Substitutions in a minibinder against a HicB-like antitoxin

The target is the HicB-like antitoxin of toxin-antitoxin system domain-containing protein from the Terrabacteria group.

Target sequence: MEEADRKPLNYYLGLEYPFVVVAHPDGDYVISFPDLPGCMTQVESLAEVGPMAEEARNLWIETAYDHGIAIPPPSYPEEYSGKFNLRLPRSLHRSLAESAERNGVSLNQYVVMLLSRGDVQARMEHQMDRLEDKIDAIHERFPYHVTGVPTSS

Starting binder: PIEVLLRKFKLSKRREYLGFVLDENGNFLPERSGLFIVDEDIKIISYYTQDNGKFKIRKDVKVTLLR

This is the structural model for those sequences.
């Protein structure tokens, strides 16, 4: 580990990392960061995607920084084509297609709208003046399990 | 023993943690790291990974709560 060559923590916290949203069959949305291995979380609504994605990213970066784990740079194409591969569970694909039809738009247009909304929300915590979910993510194959009881203090 | 470093999600209403799994030599294991859902006794019952795997962490796992 070559920590002497690292930038300050705030440099990494300021980088923009793309993320993937997958809708889970039981209604949750799973957020993951392709460039930050193991950086993921989940939310119950699309409105939560932005804030929770930001928290997940920050926790991952802070933890990796403090423990000498390499923080890879974001993988952005230099010339953003507007195209990328998005893998969706079958149930999310159906839900989005049905929602797009109800809104009188193409599936692509509907997804772009949801992603734009989520991206603006995530960036508002950094920029403080932009305005303003349906960003879908499904973690279909391996749903989470909850066995704990919340502690009240 | 395998070590799991846990960071709690403050915005989550659930007992959700970001988990970093390290092997016996301290090497980061990203394929086993991800979202951990733990009970009140910090027993890791299930978690999501980058490849969507889910499993329990068994015996001989050192769990370290960060922050």
């Amino acid at each position: 580990m070559e920590e002497a060559d690292r930038k300050p923590l705030n440099y990494y916290l300021g980088l923009e990392y793309p993320f993937v949203v997958v809708a889970h069959p039981d209604g949750d949305y799973v957020i993951s960061f392709p460039d930050l291995p193991g950086c993921m979380t989940q939310v119950e609504s699309l409105a939560e995607v932005g804030p929770m994605a930001e928290e997940a990213r920050n926790l991952w970066i802070e933890t990796a920084y403090d423990h000498g784990i390499a923080i890879p740079p974001p993988s952005y194409p230099e010339e953003y084509s507007g195209k990328f591969n998005l893998r969706l569970p079958r149930s999310l694909h159906r839900s989005l297609a049905e929602s797009a039809e109800r809104n009188g738009v193409s599936l692509n247009q509907y997804v772009v709208m949801l992603l734009s909304r989520g991206d603006v929300q995530a960036r508002m915590e950094h920029q403080m003046d932009r305005l303003e979910d349906k960003i879908d993510a499904i973690h279909e194959r391996f749903p989470y399990h909850v066995t704990g009881v919340p502690t009240s203090s | 023993p395998i070590e799991v470093l846990l960071r709690k999600f403050k915005l989550s209403k659930r007992r959700e943690y970001l988990g970093f799994v390290l092997d016996e030599n301290g090497n980061f294991l990203p394929e086993r790291s991800g979202l951990f859902i733990v009970d009140e006794d910090i027993k890791i019952i299930s978690y999501y990974t980058q490849d969507n795997g889910k499993f329990k962490i068994r015996k001989d796992v050192k769990v370290t709560l960060l922050r």

All structures and binding outcomes described here are computed predictions, not measurements.

1. E16D/L66G changes two residues of the starting binder, our first template. Strand residue E16 hydrogen-bonds to target Q42, and loop residue L66 rests against target H67. The mutant is predicted to bind worse. D16 keeps the hydrogen bond, but G66 has no side chain to reach H67, and binder Q50 loosens from target P37. The lost packing may be responsible, though neither substitution is tested alone.

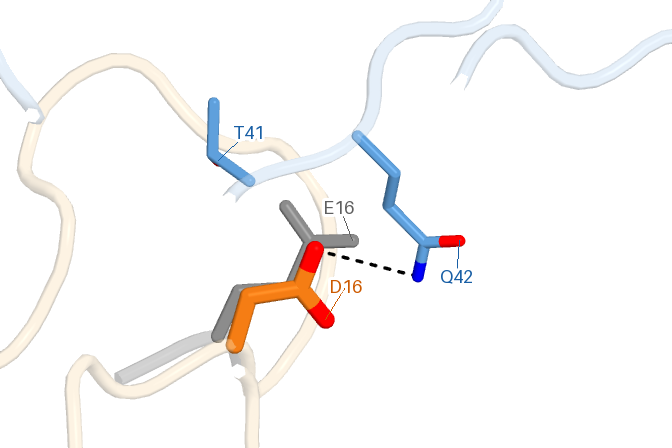
E16D near target T41 and Q42, with the old side chain gray, the new one orange and target residues blue. Only one of the repeated predictions is pictured each time, with dashes for its possible hydrogen bonds; some don't hold up in repeat predictions, and the text doesn't count them.

2. F20Q replaces a strand phenylalanine that lies against target W60, T63 and I69. The calculation strongly disfavors it and yields no reliable complex. This largely nonpolar patch probably needs a hydrophobic partner, and a glutamine amide is a poor stand-in for the ring.

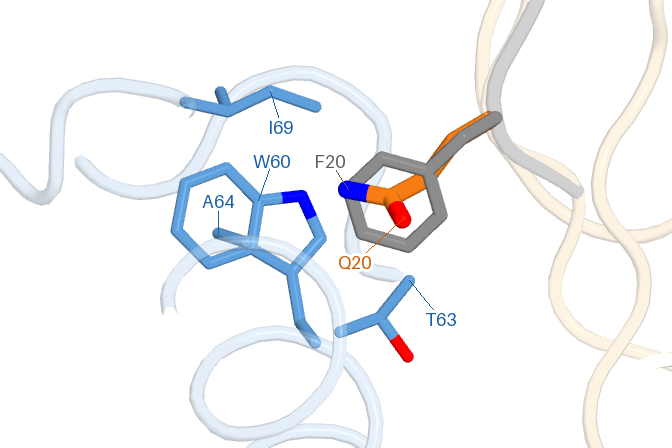
F20Q overlaid on the template's pose, with target W60, T63, A64 and I69.

3. G34Y/S46H enlarges loop residue G34, which grazes target G38 and M40, and strand residue S46, which has no lasting contact. Predicted binding is much worse, and the binder cannot be placed with confidence. Tyrosine may not fit where glycine sits so near the target, but the histidine could also contribute.

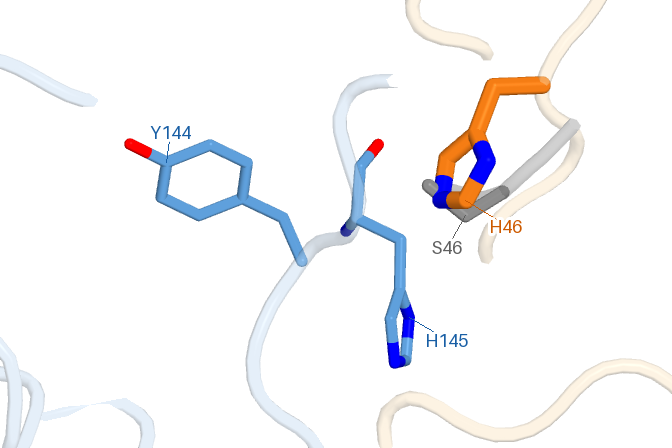
S46H overlaid on the template's pose, with target Y144 and H145.

4. F9S/D39K alters two loop positions. F9 nestles among target T41, M52, E55, A56 and L59, while D39 makes no regular contact. This mutant is heavily disfavored by the calculation. S9 offers only a hydrogen bond to target E55, K39 stays clear of the target, the pose moves, and binder R7 stops packing against target T63. Emptying the hydrophobic site around position 9 is the likelier cause.

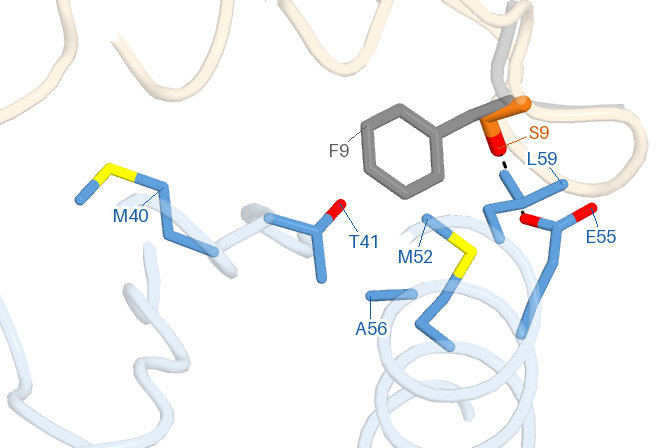
F9S with target M40, T41, M52, E55, A56 and L59.

5. L11K/F20E puts charges at two hydrophobic positions. Loop residue L11 leans on target P51 and E55, with a backbone hydrogen bond to the latter, and F20 covers the target's W60 patch. The pair is predicted to bind far worse. No dependable pose emerges. Since glutamine at 20 was already damaging, glutamate could explain this alone, leaving the effect of K11 unknown.

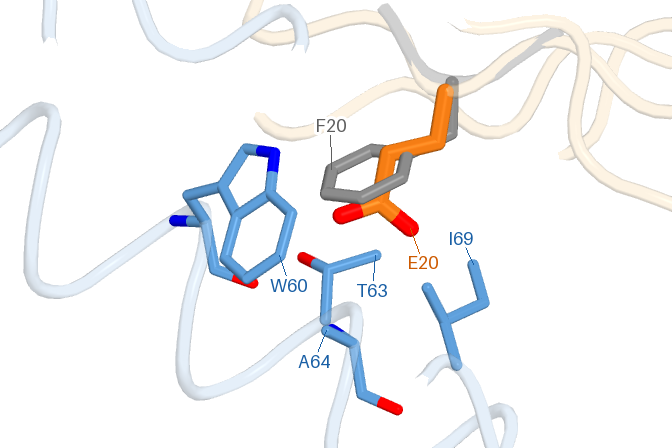
F20E overlaid on the template's pose, with target W60, T63, A64 and I69.

6. S33L changes a loop serine that only brushes target G38. The calculation disfavors it by a wide margin, and the binding mode becomes uncertain. A residue with little contact can still matter: there may be no room for leucine beside the target's loop, or the binder's own loop may depend on serine for its shape.

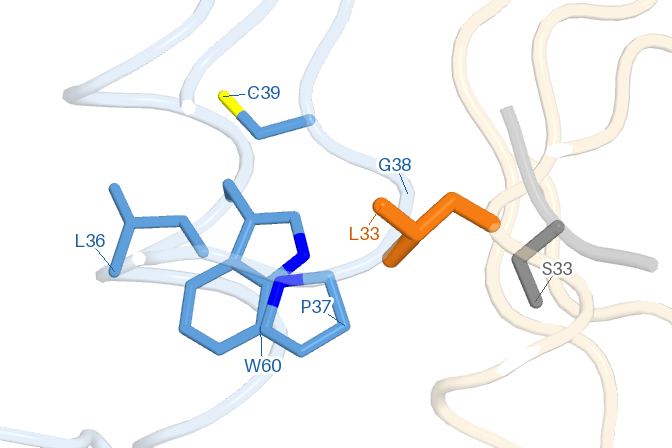
S33L overlaid on the template's pose, with target L36, P37, G38, C39 and W60.

7. F9L/E16Q exchanges the ring lying among target T41, M52, E55, A56 and L59, along with the glutamate bonded to target Q42. The mutant is predicted to bind better and becomes the template. L9 touches target T41 and A56, while Q16 hydrogen-bonds to T41 and the backbone of Q42 and also lies against Q42. Binder R7 gives up its packing with target T63. Leucine keeps position 9 hydrophobic, and glutamine can donate hydrogen bonds while removing a negative charge near an acidic surface. Either or both could account for the gain.

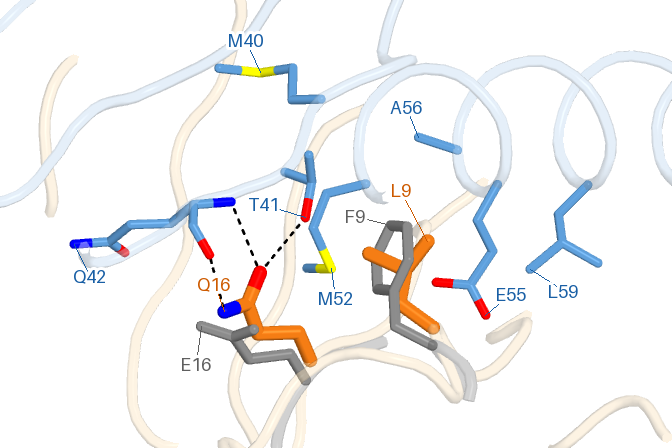
F9L/E16Q with target M40, T41, Q42, M52, E55, A56 and L59.

8. L5A/R14E shortens strand residue L5, which contacts target H67, and reverses the charge of loop residue R14, which forms salt bridges with target D28 and E44. The result is much worse predicted binding. Neither new residue holds on to the target, although binder L9 now reaches target L59. Contacts vanish at opposite ends of the interface, and this mutant alone cannot say which loss matters.

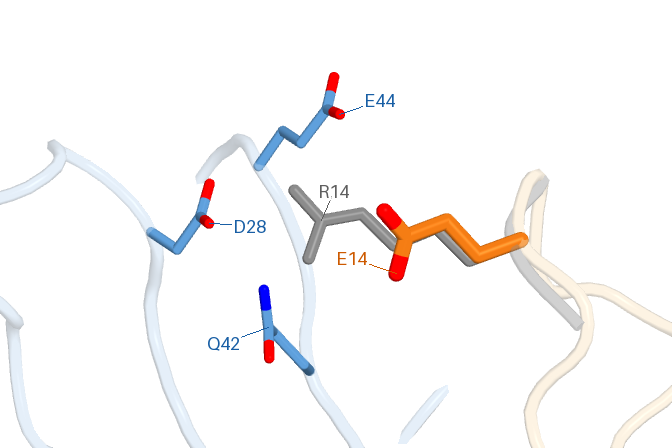
R14E with target D28, Q42 and E44.

9. S12L/Q50F makes two loop residues hydrophobic. S12 lightly touches target M52 and E55, and Q50 skims target F33, P34, P37, G38 and M40. The combination is strongly disfavored by the calculation. L12 meets target V43 and M52, and F50 meets target S32. Binder L11 and F20 gain contact with target M52 and A64 respectively, while binder Y48 loses target M40. The contacts do not explain the decline, but they show that added hydrophobic contact need not help.

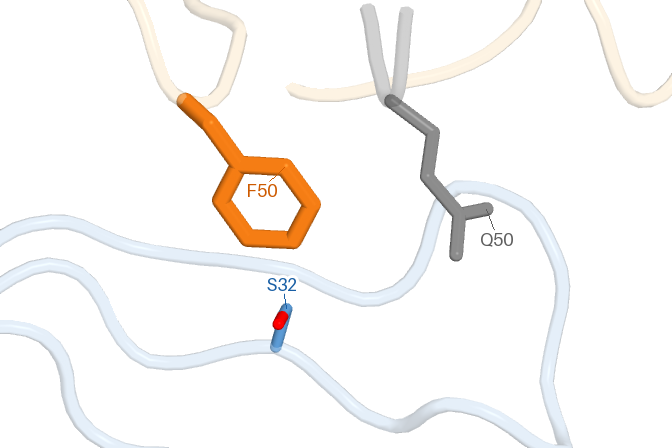
Q50F near target S32, with the template binder overlaid on the new pose.

10. Q16L/S33L replaces the glutamine bonded to target T41 and Q42, and the serine that grazes target P37 and G38. Predicted binding is far worse, with no trustworthy complex. Leucine cannot make the side-chain hydrogen bonds of Q16, but S33L was already damaging alone, so little can be concluded about position 16.

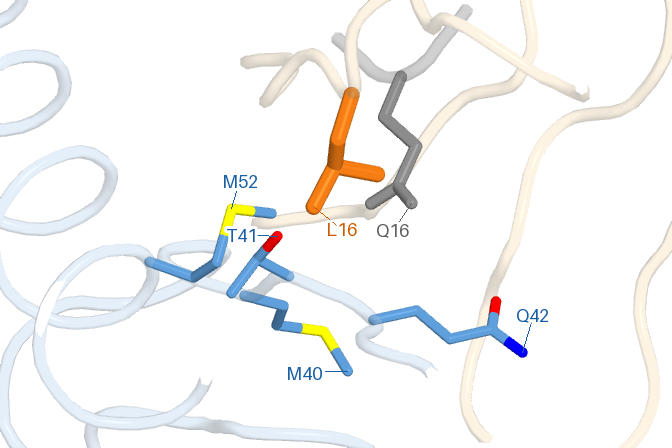
Q16L overlaid on the template's pose, with target M40, T41, Q42 and M52.

11. R7F/F20Y changes strand residue R7, which lies along target L59 and hydrogen-bonds to target T63, and adds a hydroxyl to the ring on the target's W60 patch. The calculation strongly disfavors the pair. F7 contacts target L59, T63 and H67 but loses the hydrogen bond. Y20 keeps the ring's contacts and bonds to the backbone of target W60. Binder L9 trades target T41 for L59, and binder Q16 and Y48 lose packing with target Q42 and M40 respectively. Removing the arginine or accommodating the hydroxyl may have disturbed the wider fit.

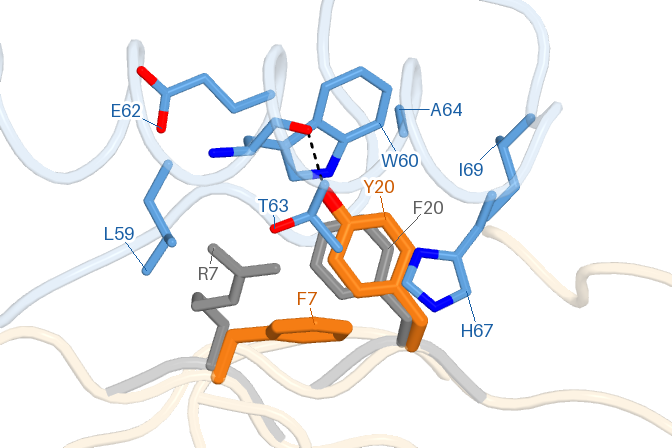
R7F/F20Y with target L59, W60, E62, T63, A64, H67 and I69.

12. R58P changes a loop residue that has no persistent contact with the target. It is favored by the calculation and joins F9L/E16Q in the template. P58 does not engage the target either. Binder L18 gains target A56, while binder L9 loses target T41 and F20 loses target I69. These shifts offer no clear explanation; proline may act indirectly by stiffening the binder's backbone.

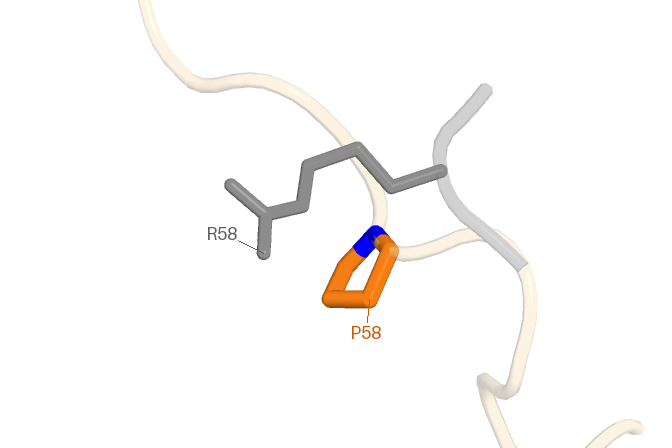
R58P, with no target residue near enough to be drawn.

13. Y48R replaces a strand tyrosine that, in this template, only brushes target M40 and Q42. Predicted binding is essentially unchanged, so the template stays. R48 lies against target V30 and M40, and binder F20 regains target I69. The long aliphatic stem of arginine can plausibly stand in for the ring at this lightly engaged position.

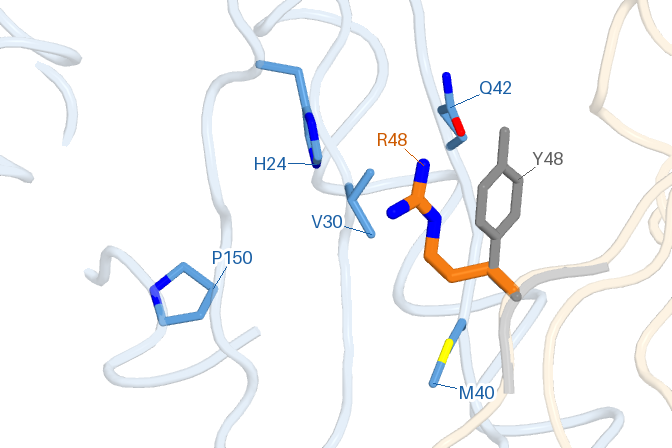
Y48R with target H24, V30, M40, Q42 and P150.

14. L18Y/F20D alters neighbors on one face of a strand: L18 contacts target A56, L59 and W60, and F20 contacts target W60 and T63. The mutant is predicted to bind much worse. The calculation finds no convincing arrangement for the complex. Aspartate fits the pattern of glutamine and glutamate at 20, so the tyrosine at 18 cannot be judged separately.

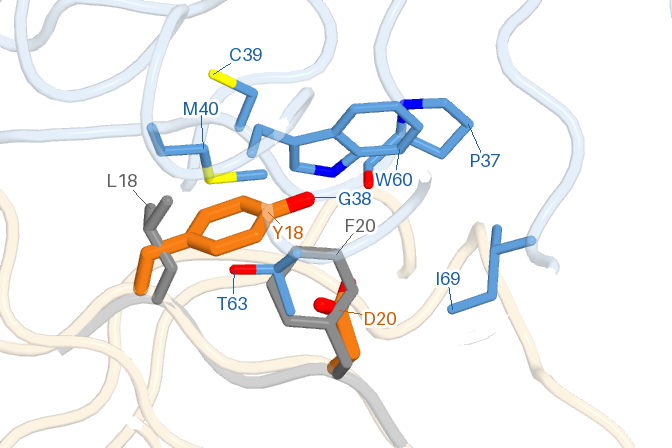
L18Y/F20D overlaid on the template's pose, with target P37, G38, C39, M40, W60, T63 and I69.

15. L9R swaps the leucine resting against target E55 and A56 for a long, charged side chain. It is sharply disfavored by the calculation. R9 still touches A56, forms a salt bridge with E55, and hydrogen-bonds to target T41 and the backbone of M52. Binder F20 and Y48 pick up target I69 and Q42 respectively, but binder L11 loses target P51. The new polar bonds probably fail to repay the cost of burying a charge in a site suited to leucine or phenylalanine.

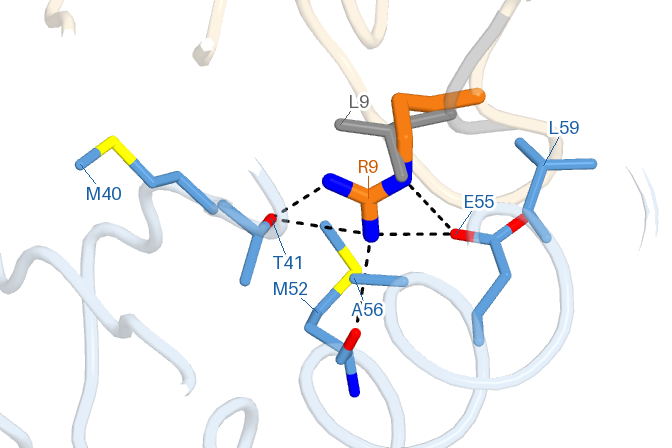
L9R with target M40, T41, M52, E55, A56 and L59.

16. R14E, now on its own, replaces the arginine paired with target D28 and E44. The calculation rates it about level with the template, which is retained. E14 loses the salt bridges, while binder F20 regains target I69 and binder Y48 hydrogen-bonds to target Q42. The bridges may be worth little because water competes for them. This points to L5A as the main liability in mutant 8, although that template lacked R58P.

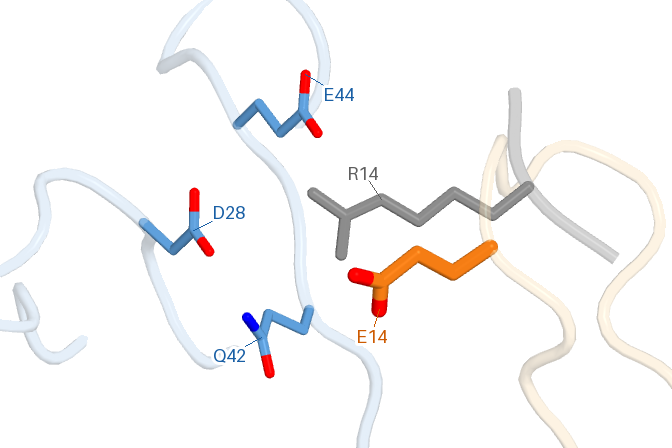
R14E with target D28, Q42 and E44.

The best design is mutant 12, carrying F9L/E16Q/R58P. It is predicted to bind far better than the starting binder, and its interface is modelled with confidence.

Final binder: PIEVLLRKLKLSKRRQYLGFVLDENGNFLPERSGLFIVDEDIKIISYYTQDNGKFKIPKDVKVTLLR

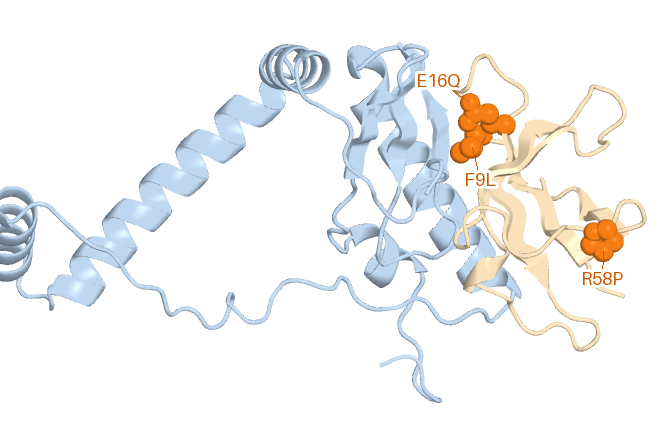
The final complex, with the target pale blue, the binder pale orange and side chains that differ from the start as orange spheres.

The predictions favor hydrophobic cover for the target helix that runs through A56, L59, W60 and T63. Binder L9, L18 and F20 provide it, with F28 bridging target W60, I69 and P37. Phenylalanine at 20 and a nonpolar residue at 9 have the clearest support. Binder L5 and L66 against target H67 also seem worth keeping, though both were changed only in pairs.

Around this core, the favored design uses Q16 to hydrogen-bond with target T41 and Q42, R7 to engage target E62 and T63, and the backbone of residues 10 and 11 to hold target E55. Proline at 58 is favored despite lying away from the target, while positions 14 and 48 tolerate the substitutions tried. The predictions argue against polar or charged side chains at 9 and 20, and against bulk at 33 and possibly 34, beside target G38. Extra contacts alone are no reason to expect tighter binding.